The target is a hemoglobin from the bacterium Bradyrhizobium, possibly just one domain of it, and the binder is an antibody Fv.

Target sequence: MGRPNAFDGMMHEFCANLGWCGGVEDRTPLHVSDFIPDTGPVSADQFASWLIMAEGLDPDLFSASERSQLKTVFVKHMGTDVVDASKLRSGHHSV

Starting design: VH: QVQLQQPGTELVKPGASVKLSCKASGYDITYDAMHWVKQRPGQGLEWIGHINILYDLINYNEKFKRMATLTVDKSSSTAYMQLSSLTSEDSAVYYCARESLESGDGMDYWGQGTSVTVSS VL: EIQMTQTTSSLSASLGDRVTISCRASQDIDDYLNWYQQKPDGTVKLLIYYADNLYSGVPSRFSGSGSGTDYSLTISNLEQEDIATYFCQQGEVLPLTFGGGTKLEIK

Predicted complex (target, then binder):
């Protein structure tokens, strides 16, 4: 059993509480991690867009308030509304 | 021309349920969020919830979550709100209001409202 | 949830006057602030969206301003048809919330 980090906690809340599981369902094989660059700033809004895209949906067809639910979870776990992409990594459960 | 048609009045007994309709005409509702808003006499507006029609995604105000159920019949362009277990505190005007998700202009078209009266 | 406060519940003004209606949010709403007009017959219309954008077909005597937590609706050159109640509404955080309303009367 690995050690959850802030990113792991955030993804758990998205999936368990809101039903946004980051593309781990049986849809197209996209995951939110496929959109995250190696480095550079990532905003809560950009991450919300990637989470929507990972579900195969168009982020431009969501209201500001719908997107805000996703951004609120991001800020709760990241502590700010912009982080470096390096913080958006699973805590690894290496074998 | 965009229009949202609601019945004018509903009389209901305490403990009953009511299903309010909001028929859209003059446009394709697919890319809308349809909102429902309550207004009691002498009080302001309360948001009940909305449905993202394209994706069938529903958000409820927690205050109304146990009594309100939102649905849409796309074939008839009609949104519905069912209110259950009504009490006299539920007597109010209930509006439907659309938001174009393509434009993002807020609730730009409102129905005329349905006046619901709950009395024995 | 975000509380929206309109401290002025009613307002009397004369035809041709300029009035300003204030709205305060309990937290920053990033300009996701809309203004609505409710006529005495219950008809509701959007006036302003995203703090300062005039909705199509709304007379130019209506304008919105503000940012962060403090927002205002200004009506210049009041006309008889402006008798209504005016509501602000935040669109940033669910649940969506409205201000308590400001009733405008022409004396």
């Amino acid at each position: 059993m690995g050690r959850p980090n802030a990113f792991d906690g955030m993804m758990h809340e998205f999936c368990a509480n809101l039903g946004w599981c980051g593309g781990v369902e049986d849809r197209t094989p996209l995951h939110v991690s496929d959109f995250i660059p190696d480095t550079g700033p990532v905003s809560a809004d950009q991450f919300a867009s990637w989470l929507i895209m990972a579900e195969g949906l168009d982020p431009d067809l969501f209201s500001a308030s719908e997107r805000s639910q996703l951004k609120t979870v991001f800020v709760k776990h990241m502590g700010t509304d912009v982080v470096d992409a390096s913080k958006l990594r699973s805590g690894h459960h290496s074998v | 021309q965009v229009q949202l048609q609601q019945p004018g009045t509903e009389l209901v007994k305490p403990g009953a349920s009511v299903k309010l309709s909001c028929k859209a005409s003059g446009y394709d509702i697919t890319y809308d969020a349809m909102h429902w808003v309550k207004q009691r006499p002498g009080q302001g507006l309360e948001w009940i919830g909305h449905i993202n029609i394209l994706y069938d995604l529903i958000n409820y105000n927690e205050k109304f979550k146990r009594m309100a159920t939102l649905t849409v019949d796309k074939s008839s362009s009609t949104a519905y709100m069912q209110l259950s277990s009504l009490t006299s505190e539920d007597s109010a005007v209930y509006y439907c209001a659309r938001e174009s998700l393509e434009s993002g202009d807020g609730m730009d078209y409102w129905g005329q409202g349905t006046s619901v009266t709950v009395s024995s | 949830e975000i509380q929206m406060t309109q401290t002025t519940s009613s307002l009397s003004a004369s035809l041709g006057d300029r009035v300003t209606i204030s709205c305060r949010a309990s937290q920053d709403i990033d300009d996701y602030l809309n203004w609505y007009q409710q006529k005495p017959d219950g008809t509701v219309k959007l006036l302003i969206y995203y703090a300062d954008n005039l909705y199509s077909g709304v007379p130019s005597r209506f304008s919105g301003s503000g940012s962060g937590t403090d927002y205002s609706l200004t009506i210049s050159n009041l006309e008889q048809e402006d008798i209504a109640t005016y509501f602000c509404q935040q669109g940033e955080v669910l649940p969506l919330t409205f201000g308590g309303g400001t009733k405008l009367e022409i004396k």

The site takes in the target's W20, a loop running through L57, D58, D60, L61, F62 and S63, and the helical residues A64, S65, E66, S68 and Q69. Each chain is numbered sequentially, without an antibody numbering scheme. Every structure here is modeled, and every verdict on binding is a prediction from that model rather than a measurement. The starting design is the current lead until another displaces it.

Would the heavy-chain E99L design outcompete the current lead for the target? No, plausibly it would lose. E99, in CDR-H3, only grazes the target's S63, whereas leucine packs against the target's A16 with the antibody in a different pose. The glutamate may help maintain the original arrangement.

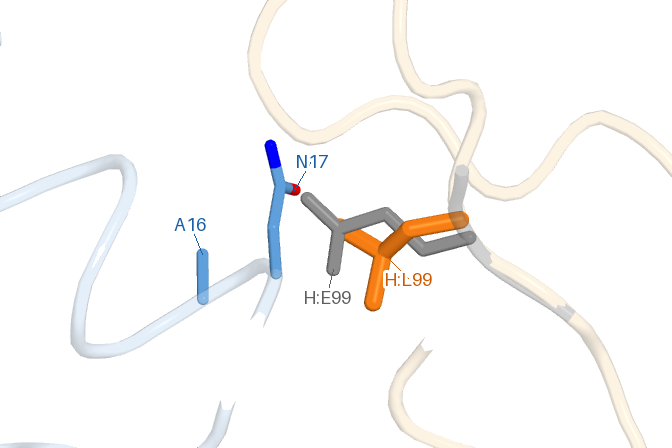
Heavy-chain E99L near the target's A16 and N17, with the old binder laid onto the new pose, the old side chain gray, the new one orange and target residues blue. Throughout, dashed lines are the polar contacts of just the one model drawn; some don't hold up in repeat predictions, and the text doesn't count them.

Were the binder to carry light-chain G91D, how would it fare against the current lead? Likely far worse. G91, in CDR-L3, makes a backbone-to-backbone hydrogen bond with the target's S65, and with aspartate no reliable pose emerges. A charged side chain may be hard to fit where the backbones come so close.

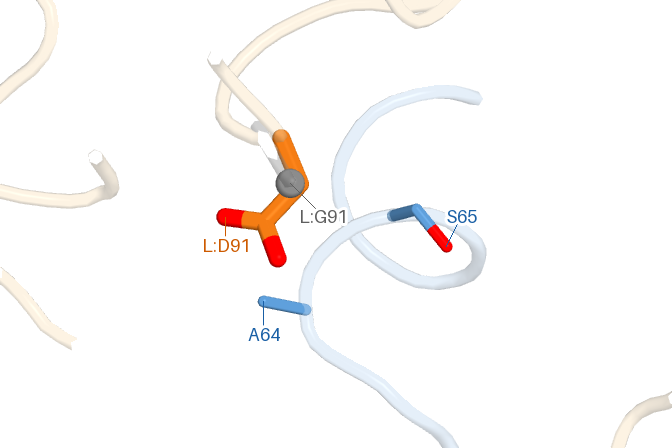
Light-chain G91D beside the target's A64 and S65.

What happens to binding when the binder carries heavy-chain Y55F? It probably deteriorates sharply. Y55, in CDR-H2, rests on the target's L57 and F62 and hydrogen-bonds to the backbone of its D58. Phenylalanine keeps the ring but lacks the hydroxyl, and the model cannot place the antibody with confidence, suggesting that this bond matters.

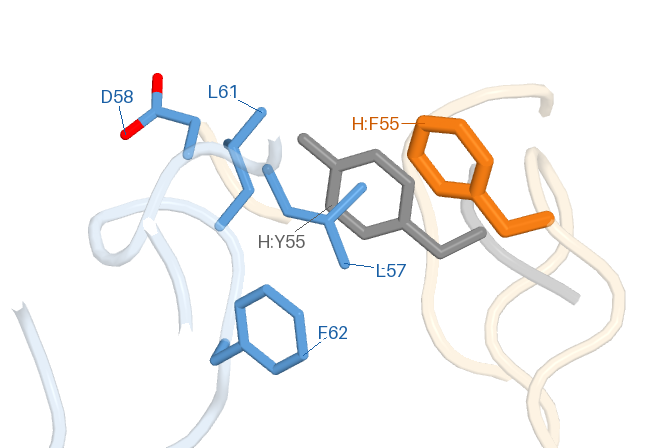
Heavy-chain Y55F laid onto the earlier pose, with the target's L57, D58, L61 and F62.

Would light-chain V93I outcompete the current lead? Plausibly not; they look evenly matched. This CDR-L3 valine brushes the target's S68, and isoleucine brushes its S65 too. The extra carbon apparently finds little to grip.

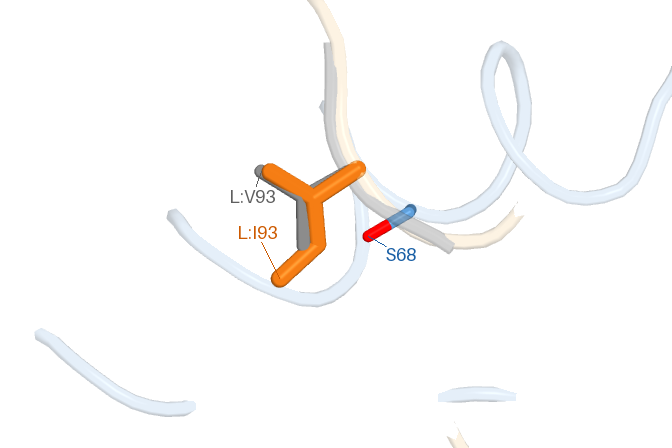
Light-chain V93I near the target's S68.

How would a design with heavy-chain E102T fare? Likely on par with the current lead. In CDR-H3, the glutamate skims the target's L61, and threonine skims both D60 and L61. Heavy-chain Y55 gains packing on that same L61, while light-chain G91 and E92 lose their backbone hydrogen bonds to the target's S65 and S68. The gain and losses may cancel.

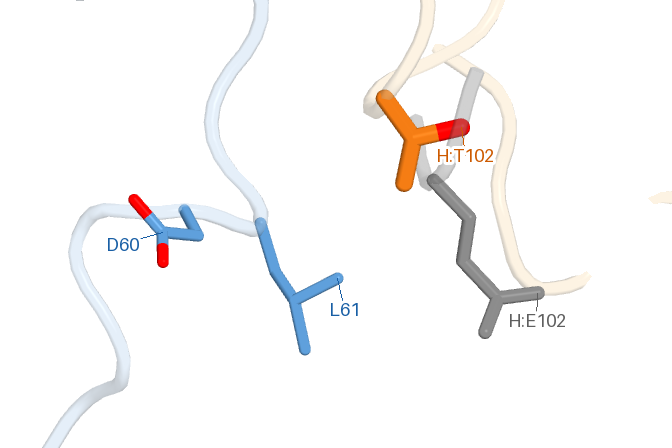
Heavy-chain E102T near the target's D60 and L61.

What does light-chain Y32M do to binding? It probably stays level. Methionine packs against the target's A64 just as the CDR-L1 tyrosine does, so a ring seems optional here. The hydrogen bond from light-chain G91 to the target's S65 disappears at no evident cost.

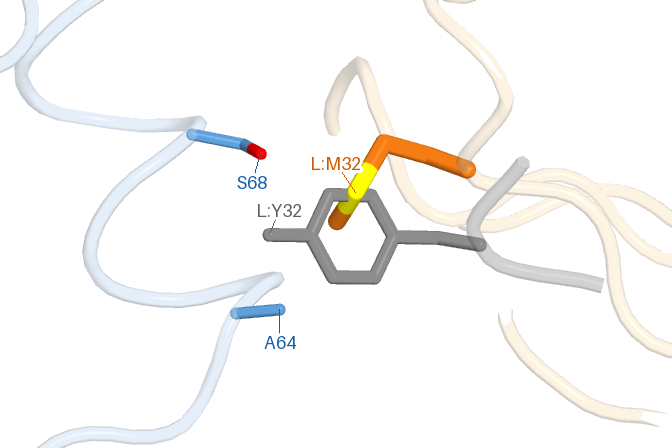
Light-chain Y32M with the target's A64 and S68.

Would heavy-chain A33L beat the current lead? Yes, plausibly it would. The CDR-H1 alanine makes no lasting contact, but leucine reaches the target's E66, while heavy-chain H50 stops packing there. Glutamate has a nonpolar stem beneath its charged tip, which leucine may cover well. This design becomes the current lead.

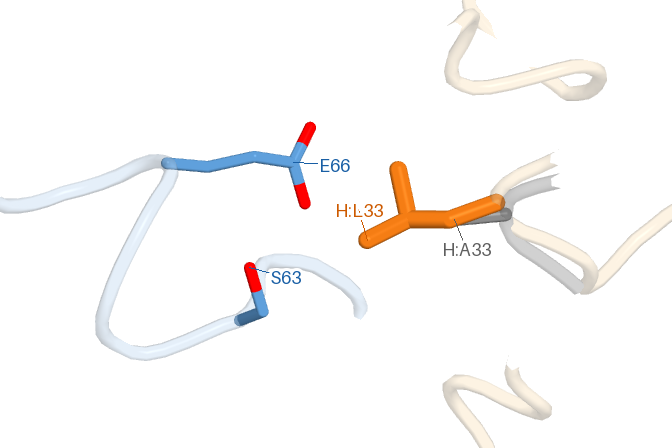
Heavy-chain A33L with the target's S63 and E66.

Were this new lead to carry light-chain G91D, how would it fare? Likely about the same. Here glycine and aspartate alike only graze the target's A64 and S65. With no backbone hydrogen bond left to disturb, there may be room for a change that the starting design tolerates badly.

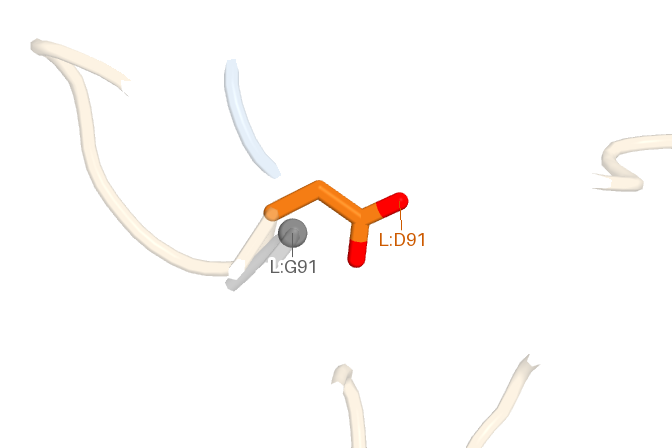
Light-chain G91D, with no target residue close enough to be drawn.

What happens to binding with heavy-chain L33G? It probably falls steeply. Glycine removes the side chain lying against the target's E66, and no trustworthy pose remains. Since alanine holds a pose without that contact, glycine may also leave CDR-H1 too flexible.

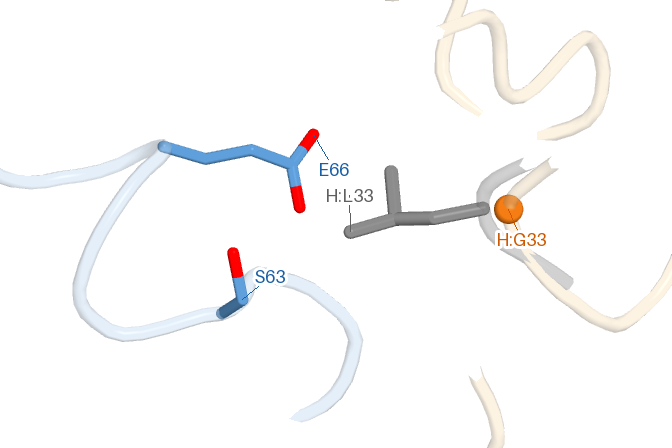
Heavy-chain L33G laid onto the earlier pose, with the target's S63 and E66.

Would heavy-chain L101M outcompete the current lead? No, plausibly it would lose. This CDR-H3 leucine nestles against the target's L61, F62 and S63, and methionine keeps only the first two. Both are hydrophobic, so the branched shape of leucine seems the better fit.

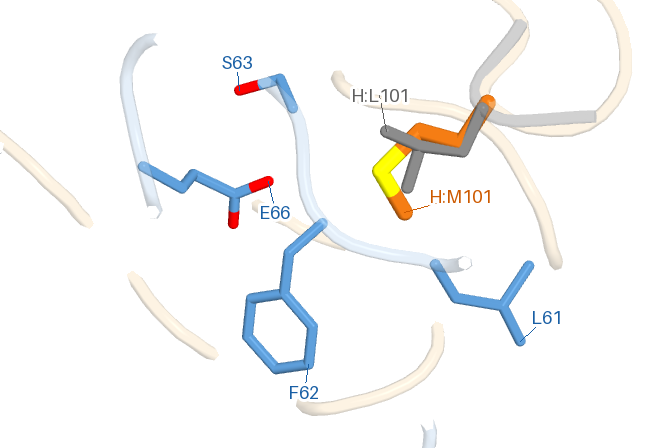
Heavy-chain L101M with the target's L61, F62, S63 and E66.

How would the binder fare with heavy-chain Y55I? Likely much worse than the current lead, and its placement becomes uncertain. Isoleucine offers neither tyrosine's flat ring for the target's L57 and F62 nor a hydroxyl for the backbone of its D58. Hydrophobicity alone appears insufficient.

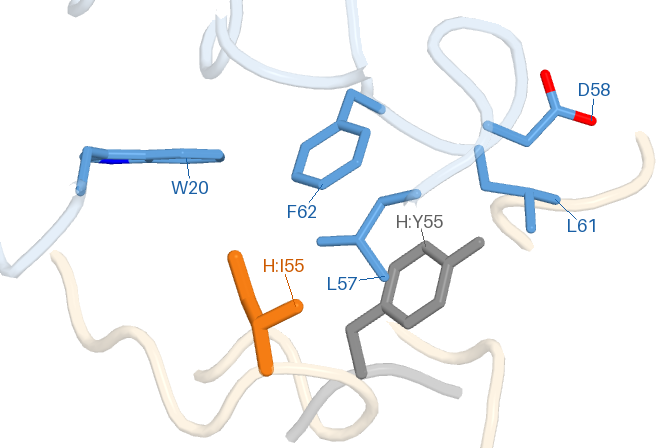
Heavy-chain Y55I with the target's W20, L57, D58, L61 and F62.

What becomes of binding with heavy-chain Y55D? It probably deteriorates greatly, and the model settles on no convincing pose. Aspartate can form hydrogen bonds, but it is short and would put a negative charge near the target's nonpolar L57 and F62 and acidic D58. The position seems to need tyrosine's ring and hydroxyl together.

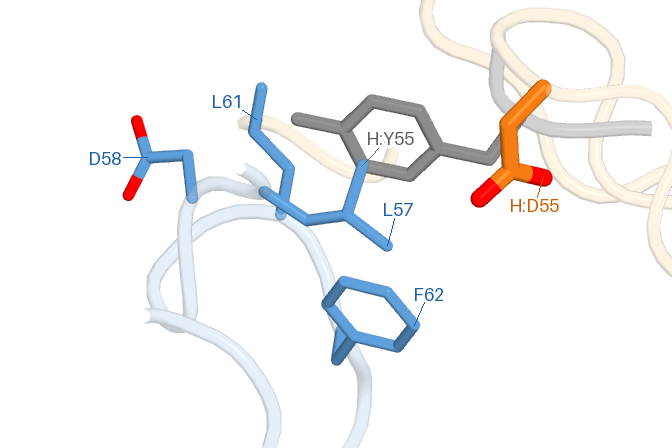
Heavy-chain Y55D laid onto the earlier pose, with the target's L57, D58, L61 and F62.

Would heavy-chain G104K outcompete the current lead? Yes, plausibly so. The CDR-H3 glycine has no stable contact, whereas lysine hydrogen-bonds to the backbone of the target's D60. Its positive charge may also suit this acidic loop, although no salt bridge appears. The change joins heavy-chain A33L in the current lead.

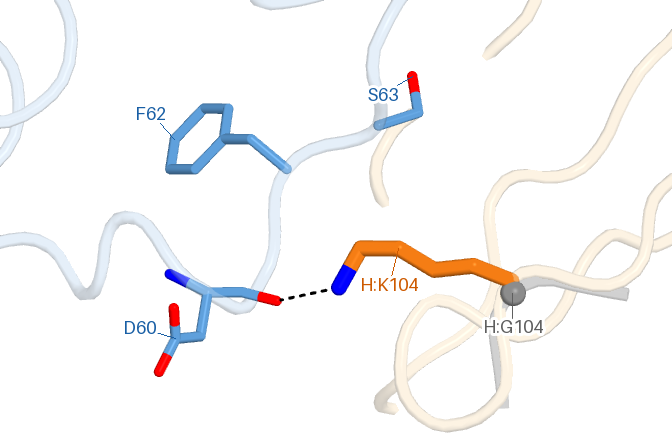
Heavy-chain G104K with the target's D60, F62 and S63.

Were the binder to carry heavy-chain N52K, how would it fare? Likely worse than the current lead. N52, in CDR-H2, hydrogen-bonds to the target's L61 backbone and to its E66, on which it also packs. Lysine keeps the backbone bond, forms a salt bridge with that glutamate and packs on the target's F62, while heavy-chain H50 regains contact with E66. However, heavy-chain L101 loses the target's F62 and S63, so the longer side chain may displace more valuable packing.

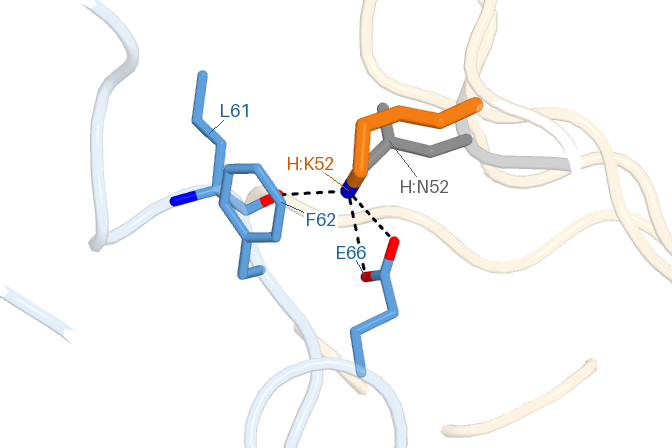
Heavy-chain N52K with the target's L61, F62 and E66.

What happens to binding with heavy-chain L33Q? It probably deteriorates. Glutamine trades leucine's packing on the target's E66 for a hydrogen bond to it. Heavy-chain L54 picks up the target's L61, but heavy-chain L101 again loses the target's F62 and S63. The new polar contact apparently does not repay the lost packing.

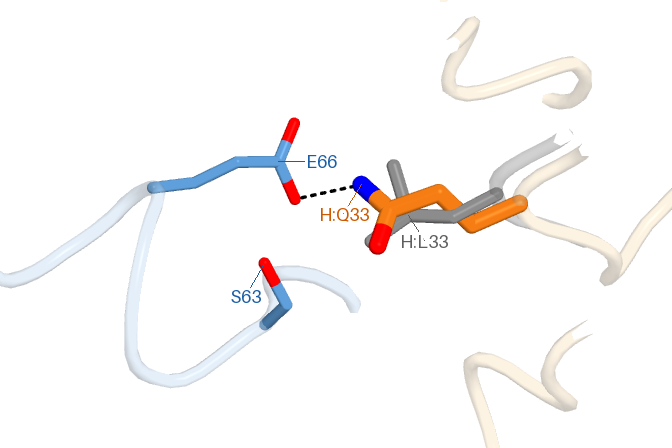
Heavy-chain L33Q with the target's S63 and E66.

Would heavy-chain N52W beat the current lead? No, plausibly it would lose by a wide margin, as the model finds no dependable pose. Tryptophan is probably too bulky for the space where asparagine links the target's L61 backbone and E66, in keeping with the lysine result.

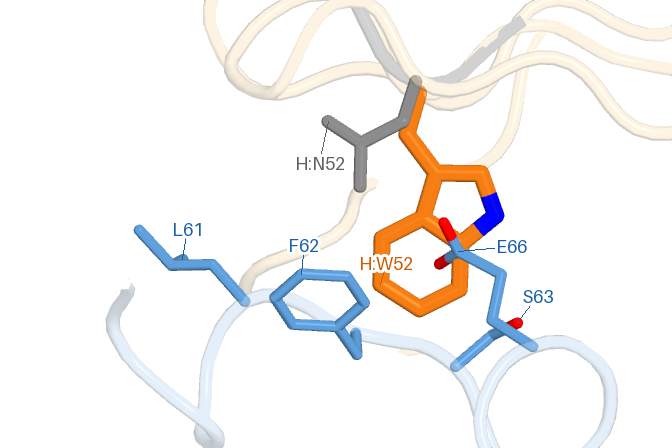
Heavy-chain N52W laid onto the earlier pose, with the target's L61, F62, S63 and E66.

How would a design with light-chain V93T fare? Likely on par with the current lead. Valine grazes the target's S68, and the similarly shaped threonine grazes its S65 and S68 without forming a hydrogen bond. As with isoleucine, the side chain seems too peripheral to matter.

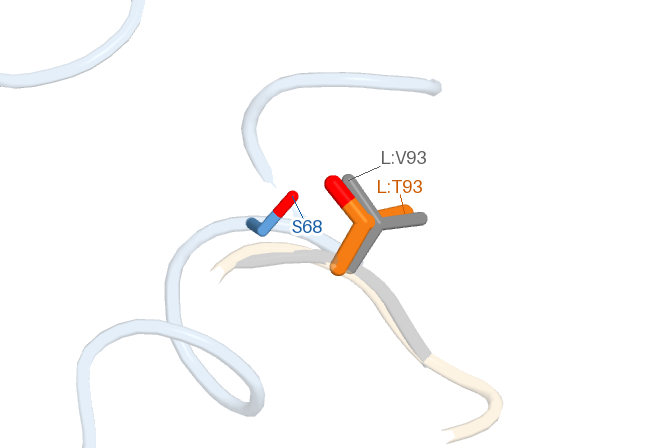
Light-chain V93T near the target's S68.

The best design overall carries heavy-chain A33L and G104K. It is predicted to bind far better than the starting design, with moderate confidence in the modeled interface.

Final design: VH: QVQLQQPGTELVKPGASVKLSCKASGYDITYDLMHWVKQRPGQGLEWIGHINILYDLINYNEKFKRMATLTVDKSSSTAYMQLSSLTSEDSAVYYCARESLESKDGMDYWGQGTSVTVSS VL: EIQMTQTTSSLSASLGDRVTISCRASQDIDDYLNWYQQKPDGTVKLLIYYADNLYSGVPSRFSGSGSGTDYSLTISNLEQEDIATYFCQQGEVLPLTFGGGTKLEIK

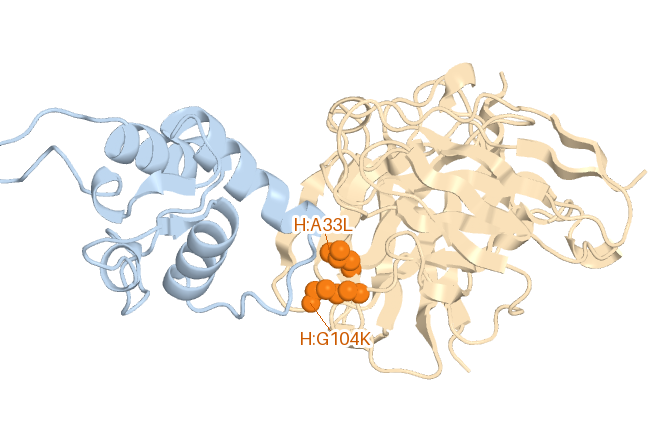
The whole final complex, with the target pale blue, the binder pale orange and the side chains that differ from the start as orange spheres.

For this target, the predictions favor a heavy chain that combines close packing with hydrogen bonds to the loop's backbone. They call for tyrosine at heavy-chain 55 to cover the target's L57 and F62 and reach its D58, compact asparagine at heavy-chain 52 to link the target's L61 and E66, and leucine at heavy-chain 101 across the target's L61, F62 and S63. They also favor leucine at heavy-chain 33 against the target's E66, and lysine at heavy-chain 104 for the backbone of its D60.

Heavy-chain Y31, L57 and N59 and light-chain E92 and L94 complete the modeled interface but are untested. Light-chain Y32 packs on the target's A64 and can give way to methionine, while light-chain 93 and heavy-chain 102 accept the changes tried, and light-chain 91 accepts aspartate in only one of two settings. The predictions argue against leucine at heavy-chain 99, glycine at heavy-chain 33, large side chains at heavy-chain 52, losing the tyrosine at heavy-chain 55, and polar contacts with the target's E66 that come at the expense of packing on its F62 and S63.